Student: The target is an SCP domain-containing protein from Rotaria sp. Silwood1: MSDDVDNEPTQTEVDSESTNAPTPDWKQEALDKHNEYRALHGVEPLELDEELCARAQEYAESSVKGNALVHSSDDVGENMFSKGSSESLMTAPLGKMATEDWYNEIKDHDYDNPNLDVTGHFTQVIWKSSTRLGIGVALDNNGRKAVVVAQYTPNGNLPSAVAENVPRPQ

The starting minibinder is: MSIKERAIRLLAEFLNIPVDPRDVELYEDGEGTYLLVLRRGEVRYFYVFESGPPLEIRMPPPVYGEYRLPIPLERYQ

Backbone model:
Amino acid sequence: MSDDVDNEPTQTEVDSESTNAPTPDWKQEALDKHNEYRALHGVEPLELDEELCARAQEYAESSVKGNALVHSSDDVGENMFSKGSSESLMTAPLGKMATEDWYNEIKDHDYDNPNLDVTGHFTQVIWKSSTRLGIGVALDNNGRKAVVVAQYTPNGNLPSAVAENVPRPQ
Amino acid sequence: MSIKERAIRLLAEFLNIPVDPRDVELYEDGEGTYLLVLRRGEVRYFYVFESGPPLEIRMPPPVYGEYRLPIPLERYQ
């Protein structure tokens, strides 16, 4: 049966079923959005890494059940995002949303005097020496709660290396 | 239902715990973003958004530094 061609809920069914839209490819969304932003800064694209994705997914599954976002003990760079809604998030572009949220810290970034406590999610998104990306997305509460985890190797956000890894946009 | 009542219901579902309205204060920036403050032993902050039909809520991202409050915090309750 066709799997990707049913992403258009175009009419009203007699049974009122409007849940046929496919879940987005959240890993690909996040990768594409990371690499869009990285290109703006003249930074080489990331590549998805299967092992990092598996680790990020496991941590997202654990984190979505909790009451707070806490960094993993993994020795990687890491960004986390959560969202809750009164409606299901299963068709929301969660990979894109998370990446935009992390990158938007750019508005507060001071390239001459960086503060990673303020803009560390942005700096990790575009961190020049990071080359691999793992994305995990987990939902709970019938799709109304979501956690996105991004993991990066080599890890970014080394305080002594910010200037050389976080170039201005072009 | 008031924005505060909707936010409390969403928060309770989001955290999967009961939430007493007396433990919650809601502050708005005048642009459809709210800061929700939950006072229950400890103080916790959440962002709440009214952008389109669904109300949305987020936990602050994990940082090792201080959580920043929204700048245009006009005190309404």
């Amino acid at each position: 049966m066709s799997d990707d061609v049913d992403n258009e809920p175009t009419q009203t069914e007699v049974d009122s079923e409007s849940t046929n839209a496919p879940t987005p490819d959240w890993k690909q969304e996040a990768l594409d959005k990371h690499n869009e932003y990285r290109a703006l800064h003249g930074v080489e694209p990331l590549e998805l890494d299967e092992e990092l994705c598996a680790r990020a997914q496991e941590y997202a599954e654990s984190s979505v059940k909790g009451n707070a976002l806490v960094h993993s003990s993994d020795d990687v760079g890491e960004n986390m995002f959560s969202k809750g809604s009164s409606e299901s998030l299963m068709t929301a572009p969660l990979g894109k949303m998370a990446t935009e949220d992390w990158y938007n810290e750019i508005k507060d970034h001071d390239y001459d005097n960086p503060n990673l406590d303020v803009t560390g999610h942005f700096t990790q998104v575009i961190w020049k020496s990071s080359t691999r990306l793992g994305i995990g997305v987990a939902l709970d509460n019938n799709g109304r709660k979501a956690v996105v985890v991004a993991q990066y190797t080599p890890n970014g956000n080394l305080p002594s290396a910010v200037a050389e890894n976080v170039p201005r946009p072009q | 239902m008031s924005i505060k009542e909707r936010a409390i219901r969403l928060l309770a579902e989001f955290l999967n715990i009961p939430v007493d309205p007396r433990d919650v204060e809601l502050y708005e920036d005048g642009e459809g973003t709210y800061l929700l403050v939950l006072r229950r032993g400890e103080v916790r902050y959440f962002y709440v958004f009214e952008s389109g039909p669904p109300l949305e809520i987020r936990m602050p991202p994990p940082v090792y530094g201080e959580y920043r409050l929204p700048i245009p915090l006009e005190r309404y309750q």

Where do they meet?

Tutor: Binder Leu55 and Ile57 pair backbones with target Ser86 and Gly84. The binder's first helix lies beside this pairing, and its loop from Met59 to Val63 reaches toward target Leu69, His71 and His121. All structures and binding effects here are computed, not measured.

Student: How does E13K+L55Q change affinity for the target?

Tutor: It is predicted to lower it sharply, leaving no reliable pose. Binder Glu13, in the first helix, formed a salt bridge with target Arg144, which lysine could repel. Leu55 bonded through its backbone, so its role is less clear, and neither replacement is tested alone.

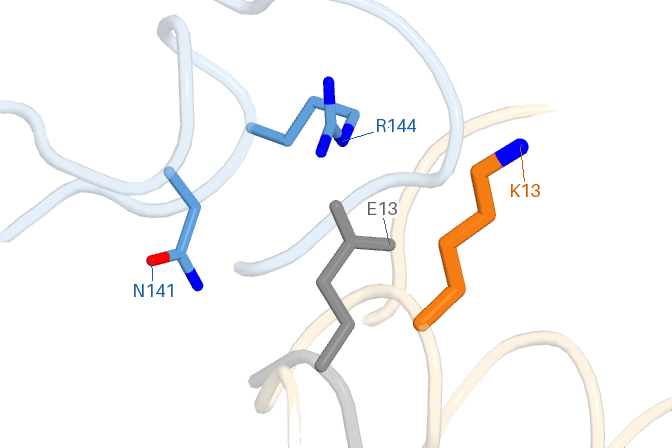
E13K, overlaid on the earlier pose near target Asn141 and Arg144, with the old side chain gray, the new one orange and target residues blue. Here and below, any dashes link polar atoms that lie close in one sampled model; the text follows the consensus of the predictions, so the two can differ.

Student: What happens to binding when the binder carries M59L?

Tutor: Predicted binding deteriorates greatly, and the binder's placement becomes uncertain. Met59 rested against target Ala68 and Leu69, its backbone bonding to Ser82. Leucine is also hydrophobic, but its shorter, branched shape may fit less well.

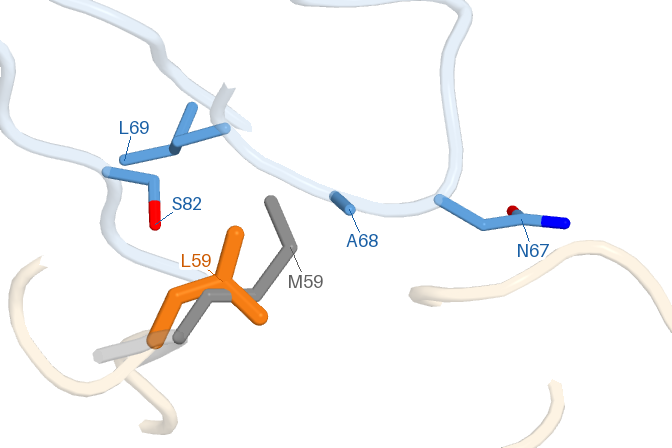
M59L, overlaid near target Asn67, Ala68, Leu69 and Ser82.

Student: In the model, does L15D+R44Q tighten or loosen the complex?

Tutor: It loosens it greatly, with no dependable pose. Binder Leu15 leaned on target Asn67, while Arg44, on a strand, bonded to that residue's backbone. Aspartate may spoil the packing, or glutamine may fall short.

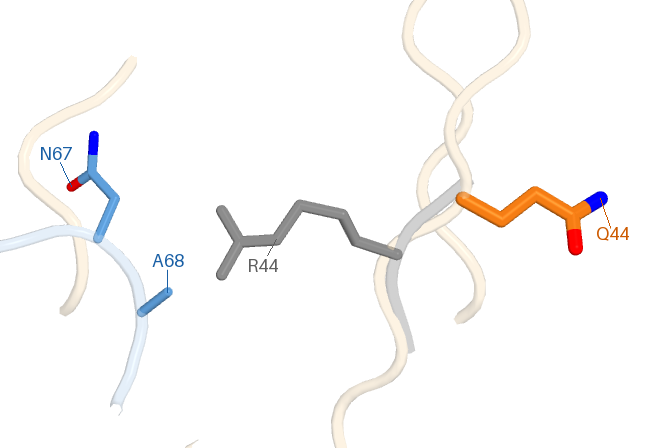
R44Q, overlaid near target Asn67 and Ala68.

Student: Is E13Q+M59Y a better binder, worse, or equivalent?

Tutor: Much worse by prediction, without a credible pose. Glutamine removes the charge facing target Arg144, and tyrosine puts a rigid ring beside Ala68 and Leu69. Either could be responsible.

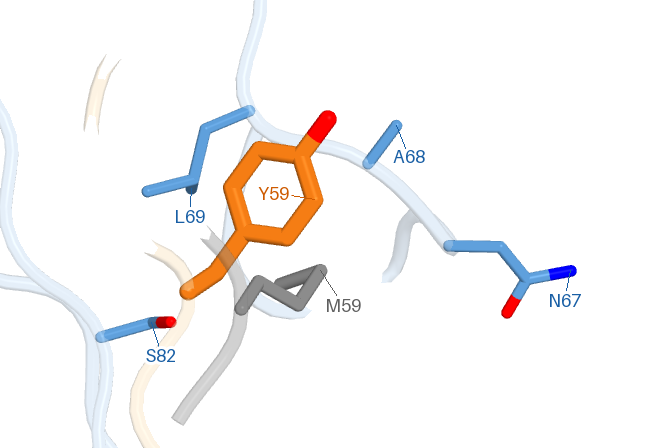
M59Y, overlaid near target Asn67, Ala68, Leu69 and Ser82.

Student: How does E56I affect affinity?

Tutor: Predicted affinity falls steeply, and no clear pose emerges. Binder Glu56, on the pairing strand, made a salt bridge with target Lys83. Isoleucine suits strands but has no charge, suggesting that the bridge matters.

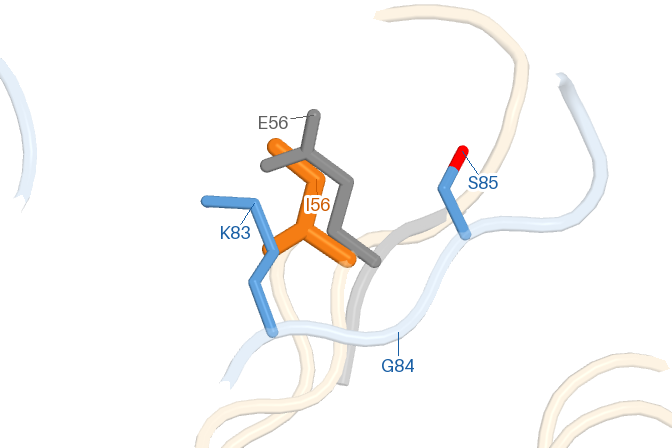
E56I, overlaid near target Lys83, Gly84 and Ser85.

Student: What happens with L10F+E13Q?

Tutor: Modelled binding deteriorates badly, leaving the pose unresolved. Binder Leu10 sat against target Ser85, where phenylalanine may be too bulky, but the charge facing Arg144 also disappears.

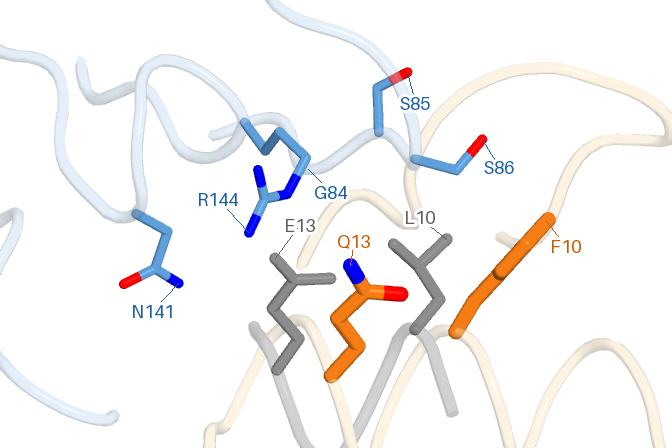
L10F+E13Q, overlaid near target Gly84, Ser85, Ser86, Asn141 and Arg144.

Student: Does R58E+M59Q tighten or loosen the complex?

Tutor: The modelled complex loosens greatly and has no trustworthy pose. Binder Arg58, on the pairing strand, lay against target Phe81 and formed a salt bridge with Asp101. Glutamate could repel that aspartate, while glutamine makes position 59 polar beside Leu69.

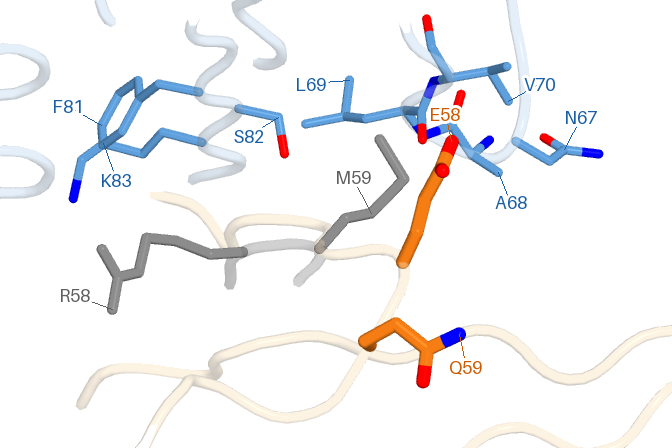
R58E+M59Q, overlaid near target Ala68, Leu69, Phe81 and Lys83.

Student: How would you rate L10R+R58A?

Tutor: A far worse binder in the model, again with no settled pose. Arginine brings a long, charged chain toward target Ser85, and alanine offers little to cover Phe81. Their effects cannot be separated.

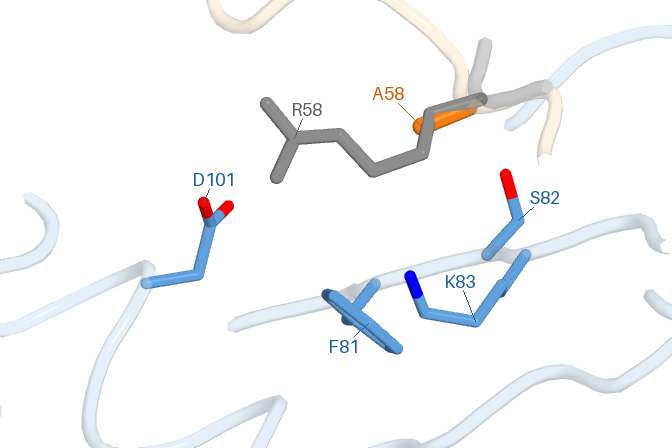
R58A, overlaid near target Phe81, Ser82, Lys83 and Asp101.

Student: How does R58Q change affinity?

Tutor: It raises predicted affinity greatly, and this becomes the working design. Binder Gln58 gives up the salt bridge to target Asp101 but stays against Phe81, and now also touches and hydrogen-bonds to Lys83. A neutral amide probably suits this spot between opposite charges, where arginine could repel the lysine.

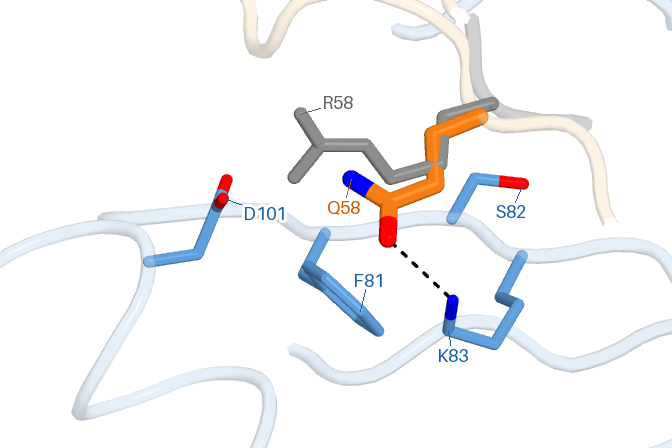
R58Q near target Phe81, Ser82, Lys83 and Asp101.

Student: What happens when that design carries E13R+V63T?

Tutor: Predicted binding deteriorates sharply, and the pose is unreliable. In the working design, Glu13 only grazes target Arg144, and Val63 brushes His71, Asp117 and His121. Arginine facing arginine may repel, but such light contacts explain little.

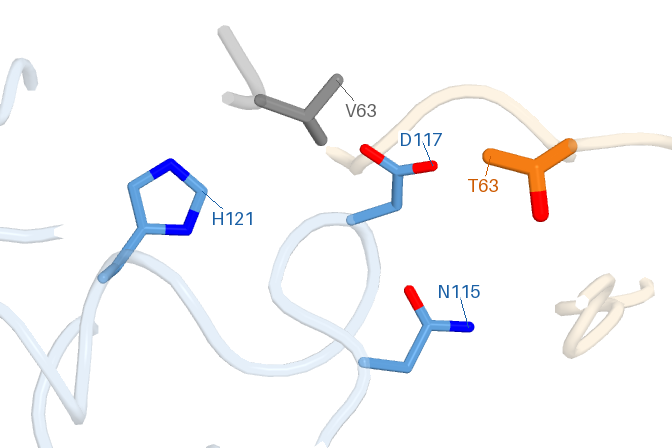
V63T, overlaid near target Asn115, Asp117 and His121.

Student: Does V63S+P72I tighten or loosen the complex?

Tutor: It tightens the modelled complex, and both replacements join Gln58 in the working design. Binder Ser63 only skims target Asp117 and His121, position 72 in the second helix has no lasting contact before or after, and Pro62 loses a backbone bond to His121. These contacts do not explain the gain, and neither replacement can claim it alone.

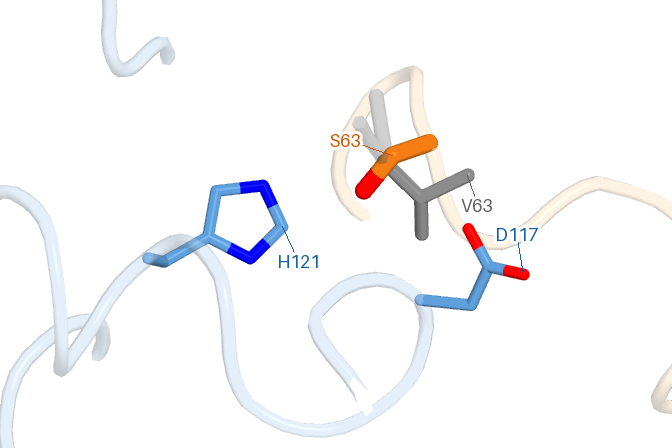
V63S near target Asp117 and His121.

Student: Is M59L+P61E better, worse, or equivalent?

Tutor: Far worse, the model predicts. Binder Leu59 keeps target Ala68 and Leu69 but loses methionine's contact with Asn67. Pro61 rested on His121; Glu61 also reaches Leu69 and bonds to the backbones of Met80 and Phe81, while Pro62 leaves Met80. Leucine is the likelier cause, given its earlier result alone.

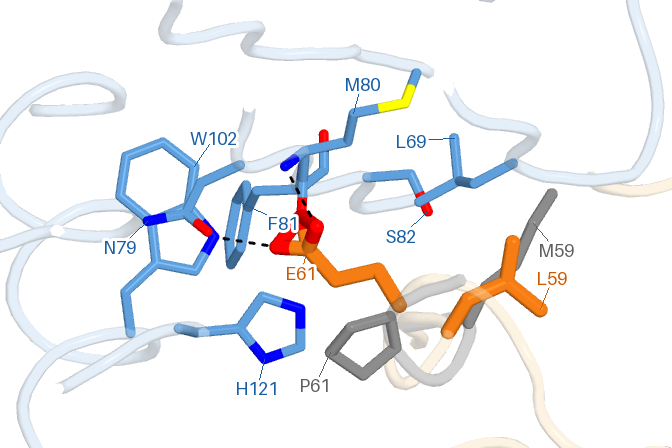
M59L+P61E near target Leu69, Met80, Phe81 and His121.

Student: How does E13D+D29E change affinity?

Tutor: It lowers predicted affinity. Binder Asp13 keeps the salt bridge to target Arg144 and the backbone bond to Asn141, and loop position 29 makes no stable contact either way. Elsewhere, binder Tyr67 gains target Val118, but Pro62 leaves Leu69, His71 and Met80. That loss may matter, though its cause is unclear.

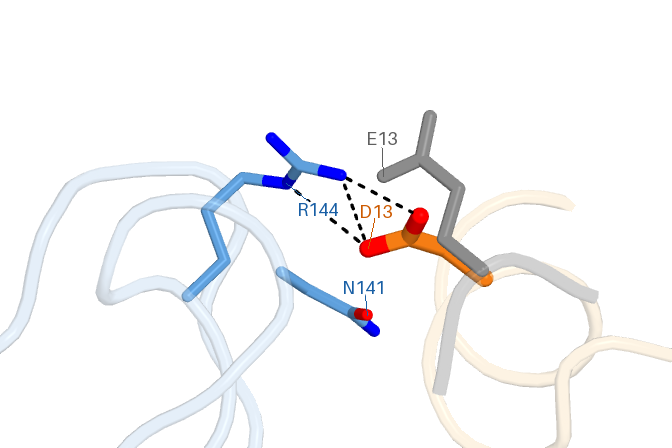
E13D near target Asn141 and Arg144.

Student: What happens with G32D+P61E?

Tutor: Computed binding deteriorates. Binder Glu61 stays against target His121 and adds a hydrogen bond to it, while loop position 32 still has no persistent contact. The contacts offer no explanation; replacing glycine or proline might disturb the binder's own loops.

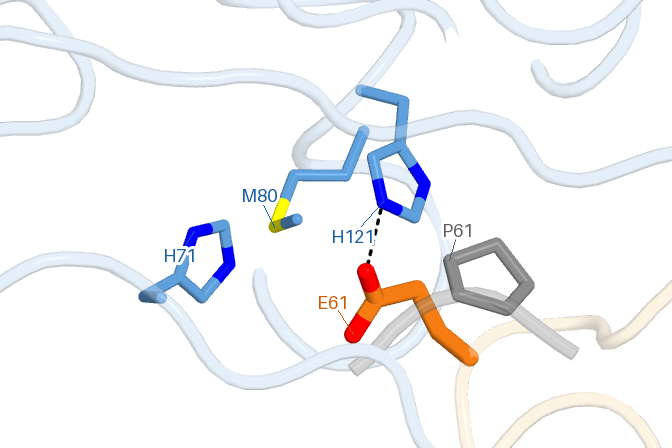
P61E near target His71, Met80 and His121.

Student: Does E13D+P61E tighten or loosen the complex?

Tutor: Neither; the modelled strength is about the same, and the working design stays. Binder Asp13 preserves glutamate's contacts. Glu61 touches target Leu69 and bonds to His71, His121 and the Met80 backbone, but Pro62 comes away from His71 and Met80. Gains and losses may cancel.

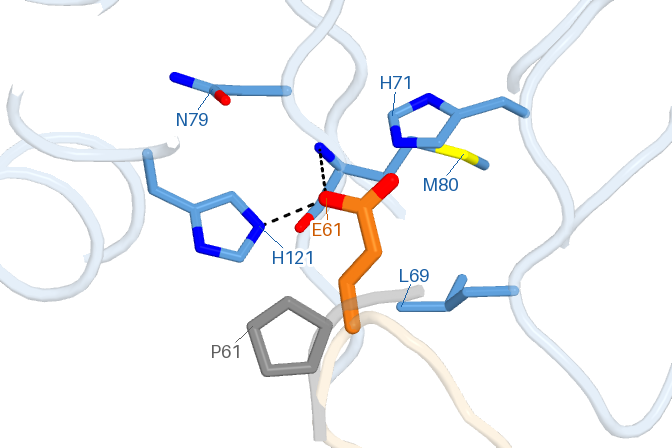
P61E near target Leu69, His71, Met80 and His121.

Student: How would you rate M59Y?

Tutor: A much worse binder by prediction. Tyr59 keeps target Leu69 and pairs backbones with Ser82, but loses Asn67 and Ala68. The binder shifts: Arg44 releases target Asn67, Phe14 leaves Lys145, and Pro60 replaces Pro61 against His121. The ring probably cannot fit where flexible methionine did.

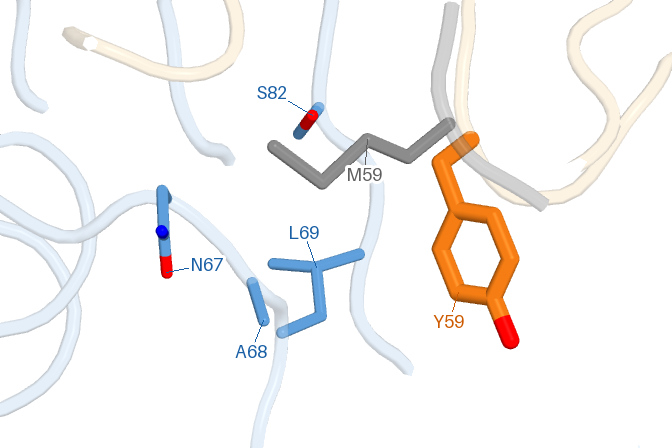
M59Y near target Asn67, Ala68, Leu69 and Ser82.

Student: Which design is best overall?

Tutor: The one with R58Q+V63S+P72I, predicted to bind far better than the start, with a confidently modelled interface: MSIKERAIRLLAEFLNIPVDPRDVELYEDGEGTYLLVLRRGEVRYFYVFESGPPLEIQMPPPSYGEYRLPIILERYQ

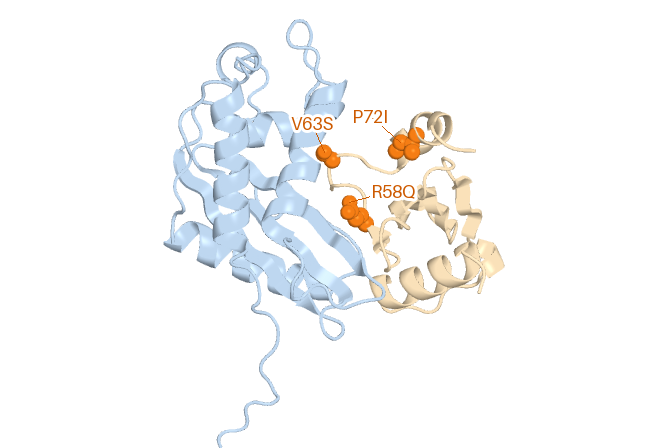
The final complex, with the target pale blue, the binder pale orange and side chains that differ from the start as orange spheres.

Student: What does this target want from a binder?

Tutor: The predictions favor backbone pairing with target Gly84 and Ser86, supported by binder Glu56 and neutral Gln58 beside Lys83, and flexible Met59 against Asn67, Ala68 and Leu69. Single replacements support those three side chains, arguing against isoleucine at 56, arginine at 58, and leucine or tyrosine at 59.

Less firmly, they favor an acid at binder position 13 facing target Arg144, and keeping Leu10, Leu15 and Arg44, all changed only in pairs. Binder Phe14, never varied, covers the target strand near Lys83, while Pro61 and Pro62 rest on the patch around His71 and His121. Ser63 and Ile72 are favored together. Avoid judging by added hydrogen bonds alone: no variant with Glu61 improves predicted binding.